# Substitutions in a minibinder against a SnoaL-like domain-containing protein

The target was a SnoaL-like domain-containing protein from Cyanobacteriota.

Target sequence: MNSSPQHPIPADMSREHPNVTLIQTFYTCFNQRDHKGMMRCYHPEIHFSDALFDLNGDAVAAMWYMFCRNAMDLQVILTDAAANEHAGIAHWEATYHFSETGRQVHNIVAAQFDFKAGKIIRHHDDWDFWQWSDMALGATGRFLGWTPVVKNATRKKAGKKLADFIESLSAQETAEYRILGGE

Starting binder sequence: MSKEEKRKLRKKHPKPYRKLDKKILKLLKAFLKALEAALSAKGLEDSYNRDIIEEAIKMVKEEIEELS

All structures and effects on binding described here came from computational prediction, not from experiments.

## F31W+G43L

The first mutant enlarged Phe31 in the binder's second helix and Gly43 in the following loop. Neither had known contacts, because the starting design could not be placed reliably on the target. The predicted effect was positive, and this became the best design so far. Trp31 lay against the target's Thr147, Pro148 and Val149, while Leu43 met its Ala139. The added nonpolar surface probably helped anchor the binder, though either substitution could have been responsible.

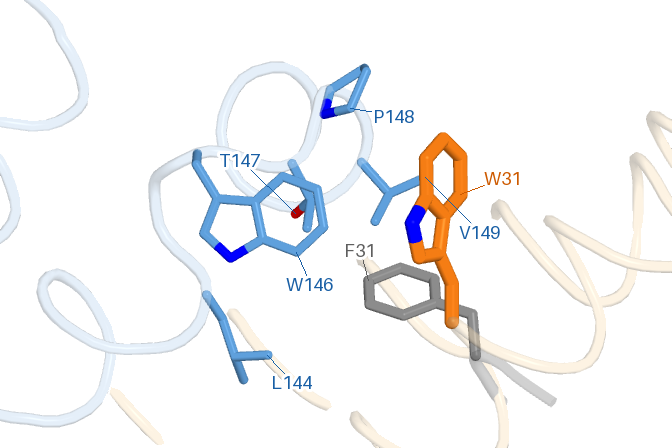
F31W near target Leu144, Trp146, Thr147, Pro148 and Val149, with the old side chain gray, the new one orange and target residues blue. Throughout, dashed lines are the polar contacts of just the one model drawn; a bond that most other predictions lack is treated as absent in the text.

## L44Y

Leu44, in the binder's loop, only grazed the target's Thr140. Tyrosine left predicted binding essentially unchanged and was not kept. Its ring made equally little contact, which may explain the indifference, although the binder gained a hydrogen bond from the Leu43 backbone to target Thr140 and a contact from Ile53 to target Leu144.

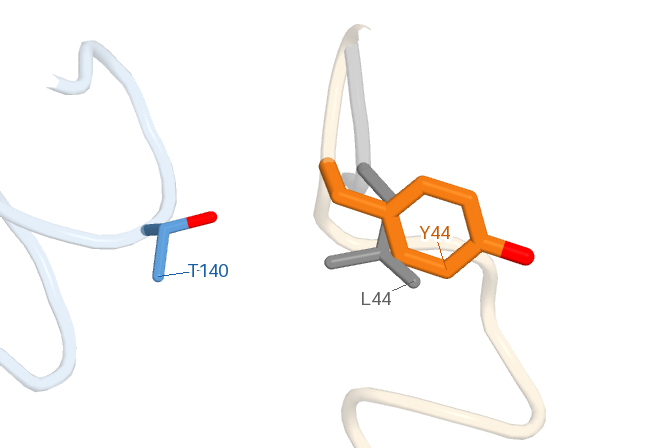
L44Y beside target Thr140.

## V60F

Val60, in the binder's third helix, rested against the target's Val149. Phenylalanine here was predicted to weaken binding greatly and was discarded. The mutant had no dependable placement on the target, plausibly because the ring was too bulky for the space beside Val149.

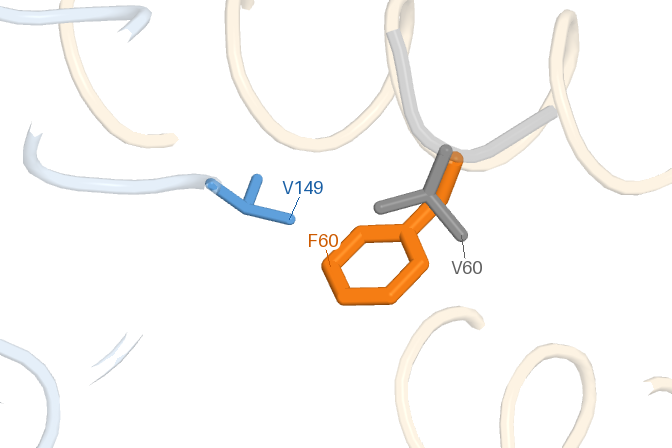
V60F beside target Val149.

## V60A

The same binder valine, touching target Val149, was next shortened to alanine. This gave a predicted gain and was carried forward. Ala60 hardly reached Val149, but three new binder contacts appeared: Trp31 with target Trp146, Ile52 with target Thr154, and Ala56 with target Val150. The binder's Ile52 lost target Leu137, and its Met59 lost target Lys156. Since alanine ranked above valine and phenylalanine far below, a small side chain seemed to let the neighboring residues settle more closely.

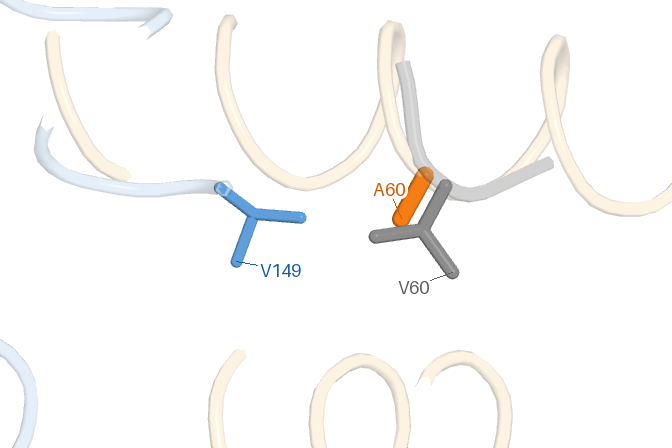
V60A beside target Val149.

## M59I+E66D

Both substitutions fell in the binder's third helix, where Met59 touched the target's Asn152 and Ala153 and Glu66 had no lasting contact. The mutant was expected to be a stronger binder and became the best design so far. Ile59 kept both partners and added target Val149, while Asp66 stayed clear of the interface. A compact, branched side chain may have suited this nonpolar patch better than flexible methionine, but M59I was not tested alone.

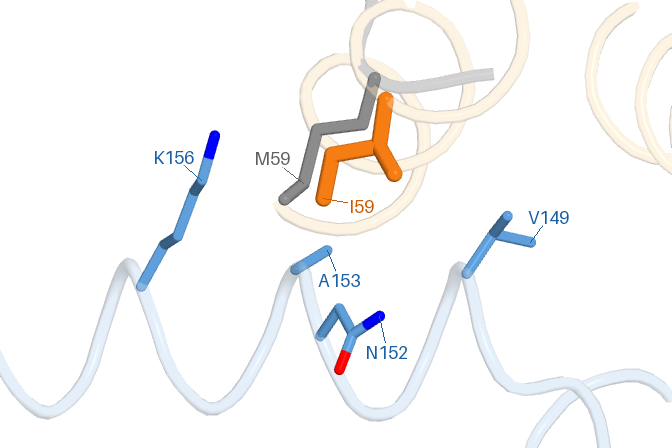
M59I among target Val149, Asn152, Ala153 and Lys156.

## L44Y+S47P

The binder's Leu44 skimmed target Thr140, and Ser47, early in the third helix, had no steady partner. Replacing both made no real difference to predicted binding, so neither change was retained. The new side chains remained peripheral. Binder Leu43 gained a backbone hydrogen bond to target Thr140 and a contact with target Phe143, but binder Asn49 lost its hydrogen bond to Thr140, perhaps an even trade.

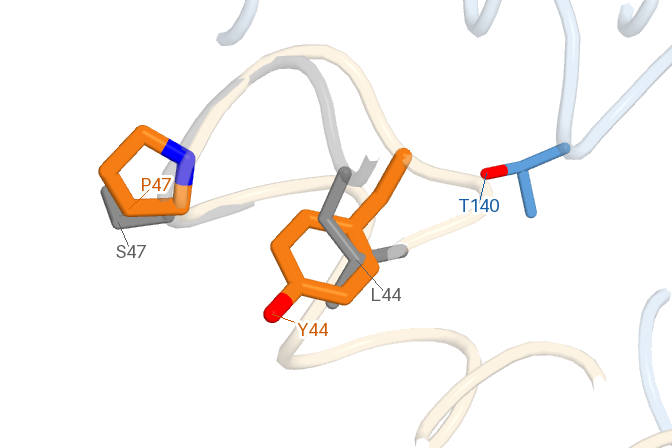
L44Y+S47P near target Thr140.

## L20I

Leu20, in the binder's second helix, did not engage the target. With isoleucine the predicted effect was neutral, and leucine stayed. Ile20 also lay outside the interface. A salt bridge between binder Glu45 and target Arg103 disappeared, with no evident cost or cause.

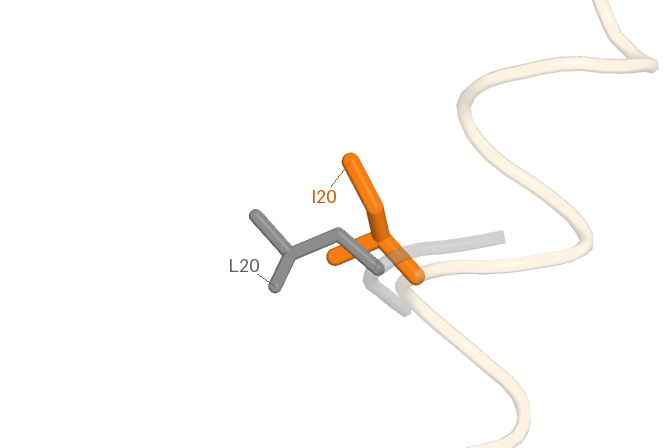
L20I, with no target residue near enough to draw.

## L35Y+N49V+I52S+I59G

In the binder's second helix, Leu35 brushed the target's Leu144, Val149 and Val150. In the third, Asn49 lay against target Leu137 and hydrogen-bonded to its backbone and to Thr140. Binder Ile52 touched target Ala153, Thr154 and Lys157, and binder Ile59 covered target Val149, Asn152 and Ala153.

Changing all four brought a large predicted loss, and the mutant was dropped. No trustworthy complex emerged. Shrinking both isoleucines probably removed much of the nonpolar contact, and glycine may have destabilized the helix, but the four effects could not be separated.

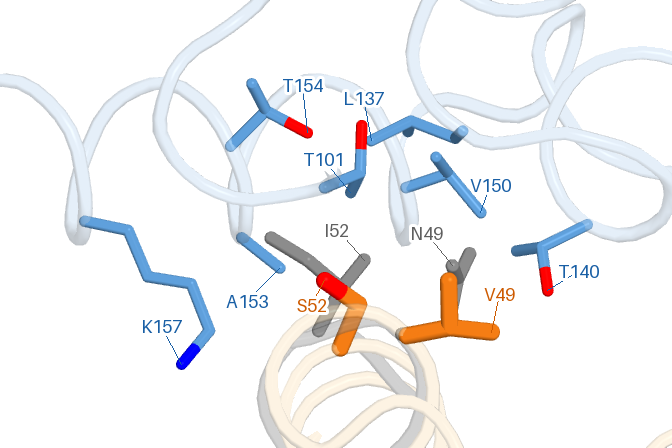
N49V and I52S near target Thr101, Leu137, Thr140, Val150, Ala153, Thr154 and Lys157.

## Y48N+E55W

These substitutions were in the binder's third helix. Tyr48 spread across the target's Phe98, Glu100, Thr101 and Leu137, while Glu55 touched target Ala153 and formed a salt bridge with target Lys156. The predicted effect was strongly negative, so both original residues stayed. The binding arrangement became uncertain. Asparagine lacks tyrosine's broad ring and tryptophan cannot pair charges with lysine, so either change, or both, could have done the damage.

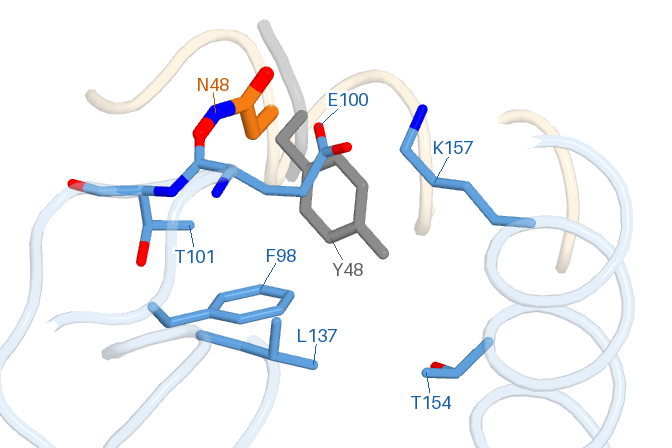
Y48N near target Phe98, Glu100, Thr101, Leu137, Thr154 and Lys157.

## A56Q+E62Y

Along the same binder helix, Ala56 nestled against the target's Val149 and Val150, whereas Glu62 had no regular contact. This mutant was expected to be a far weaker binder and was set aside. It could not be positioned with confidence. A long polar glutamine crowding two valines seemed the likelier cause, though E62Y could not be excluded.

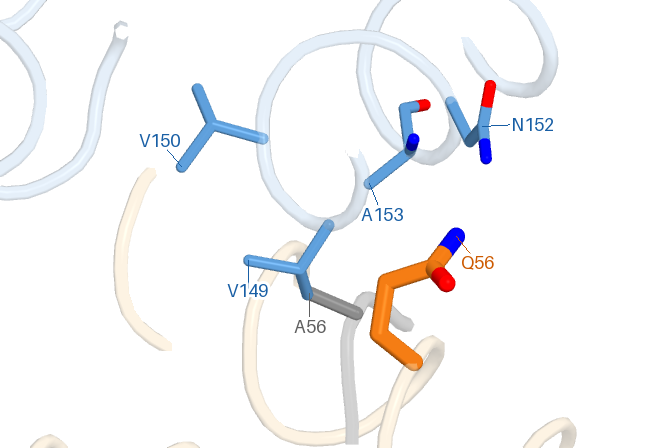
A56Q near target Val149, Val150, Asn152 and Ala153.

## E4K+K29R+L44Y+N49G

Glu4 and Lys29, in the binder's first and second helices, made no steady target contact. Its Leu44 grazed target Thr140, and its Asn49 still hydrogen-bonded to Thr140 and the backbone of target Leu137. Together the substitutions were predicted to strengthen binding, and all four were carried forward.

In the binder, Lys4 and Arg29 remained uninvolved, while Tyr44 and Gly49 only brushed target Thr140. Binder Leu35 now sat against target Leu144, and binder Leu43 gained target Phe143 and the backbone hydrogen bond to Thr140, a bond that had accompanied L44Y twice before. Closer nonpolar contact may have outweighed the lost asparagine bonds, but no single substitution could be credited.

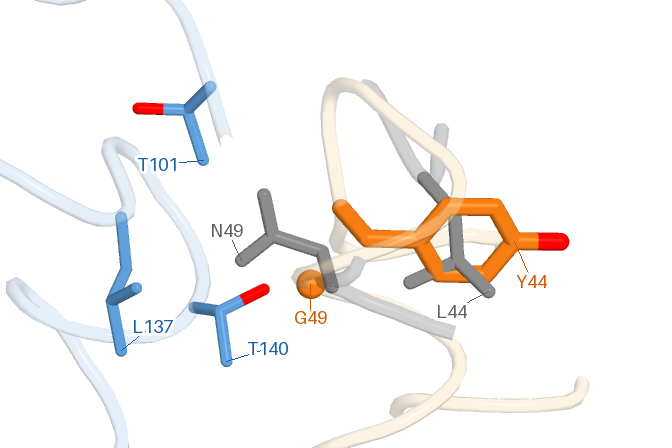
N49G and L44Y near target Thr101, Leu137 and Thr140.

## K6R+L20I

Neither Lys6, in the binder's first helix, nor Leu20, in its second, had a target partner. Predicted binding stayed about level, and the best design so far was unchanged. The replacements made no steady contacts either, as might be expected for conservative swaps outside the interface.

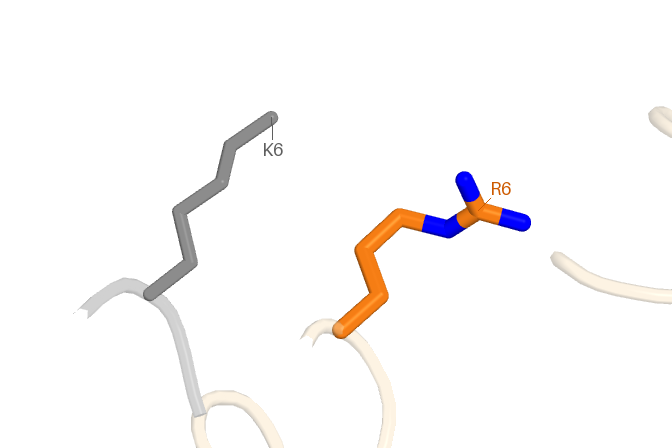
K6R, with the old binder superimposed on the new pose and no target residue near enough to draw.

## L43A+G49N

The binder's loop residue Leu43 touched the target's Ala139 and Phe143 and made a backbone hydrogen bond to Thr140, which binder Gly49 scarcely reached. The pair produced neither a clear predicted gain nor a loss and was not adopted. Ala43 kept only a faint contact with target Thr140, while Asn49 recovered its hydrogen bonds to Thr140 and the backbone of target Leu137. Binder Asp46 also lost target Thr101, and binder Ile53 lost target Leu144. The restored polar contacts may have offset these losses.

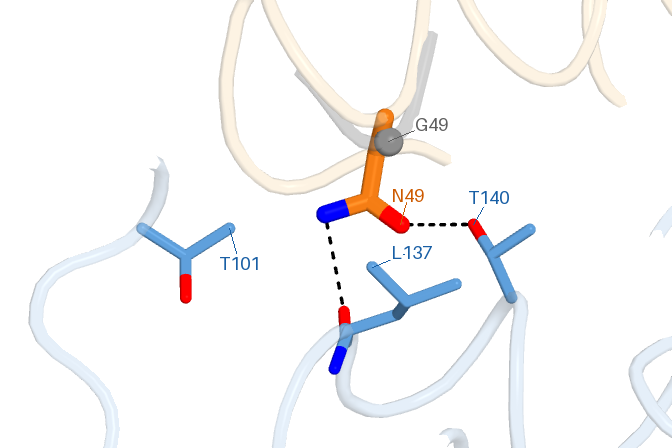
G49N near target Thr101, Leu137 and Thr140.

## E45D+Y48K

Glu45, in the binder's loop, formed a salt bridge with target Arg103 and touched target Ala139. Binder Tyr48 covered the target's Phe98, Glu100, Thr101, Leu137 and Lys157. The substitutions were predicted to weaken binding and were rejected.

Asp45 preserved the salt bridge and hydrogen-bonded to the backbone of target Ala139. Lys48 formed a salt bridge with target Glu100 but gave up Phe98, Leu137 and Lys157. Binder Leu43 also lost target Ala139 and its hydrogen bond to Thr140. The new polar pairings apparently could not replace the ring's broad coverage, although E45D may have contributed.

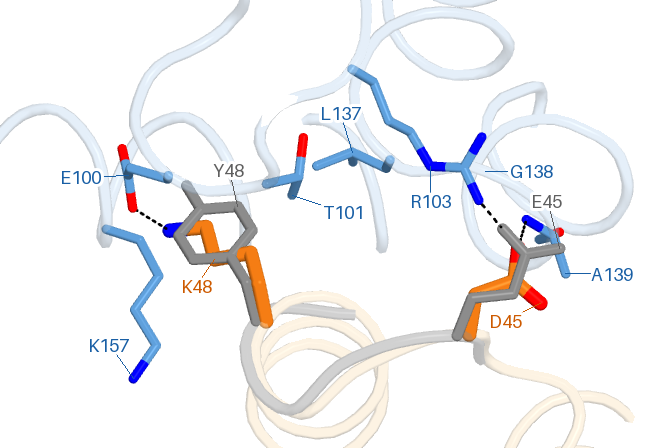
Y48K and E45D near target Glu100, Thr101, Arg103, Leu137, Gly138, Ala139 and Lys157.

## I52F+A60V

In the binder's third helix, Ile52 lay against the target's Ala153, Thr154 and Lys157, and Ala60 lightly touched target Val149. Enlarging both caused a steep predicted loss, and neither was kept. No reliable binding arrangement remained. Val60 had earlier allowed a defined complex, so crowding by Phe52 was the stronger suspect, possibly worsened by the valine.

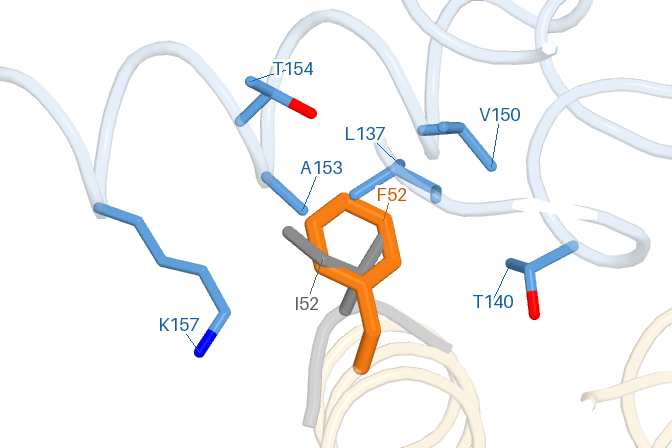
I52F near target Leu137, Thr140, Val150, Ala153, Thr154 and Lys157.

## The final design and what the target wants

The best design overall carried E4K+K29R+F31W+G43L+L44Y+N49G+M59I+V60A+E66D. It was expected to be a much stronger binder than the start, with a confidently modelled interface.

Final binder sequence: MSKKEKRKLRKKHPKPYRKLDKKILKLLRAWLKALEAALSAKLYEDSYGRDIIEEAIKIAKEEIEDLS

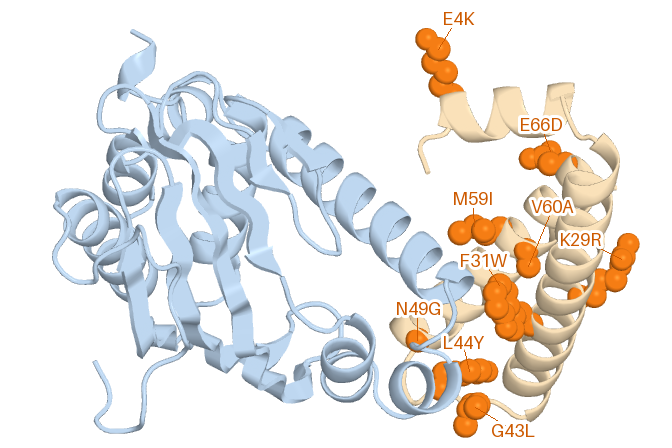
The final complex, with the target pale blue, the binder pale orange and side chains that differ from the start as orange spheres.

The predictions favored nonpolar coverage of the target's largely helical stretch from Leu137 to Lys157. The binder supplied a large aromatic, Trp31, for target Trp146 through Val149, and Leu35, Leu43 and Ile53 for the patch around target Ala139, Thr140, Phe143 and Leu144. Its Ile52 and Ile59 provided medium-sized branched side chains along the target helix bearing Ala153. Small residues were preferred at binder position 60 and probably 56, facing the target's valines.

At the edges, the favored design placed the Tyr48 ring across target Phe98, Glu100, Thr101 and Leu137, and paired binder Glu45 and Glu55 with target Arg103 and Lys156. Binder positions 20 and 44 tolerated the swaps tried, and the hydrogen bonds of binder Asn49 appeared dispensable.

The predictions argued most directly against bulk at binder position 60. From combined substitutions only, they also discouraged enlarging positions 52 or 56, stripping down the isoleucines at 52 and 59, giving up the acid at 55, or replacing Tyr48 with a nonaromatic polar residue.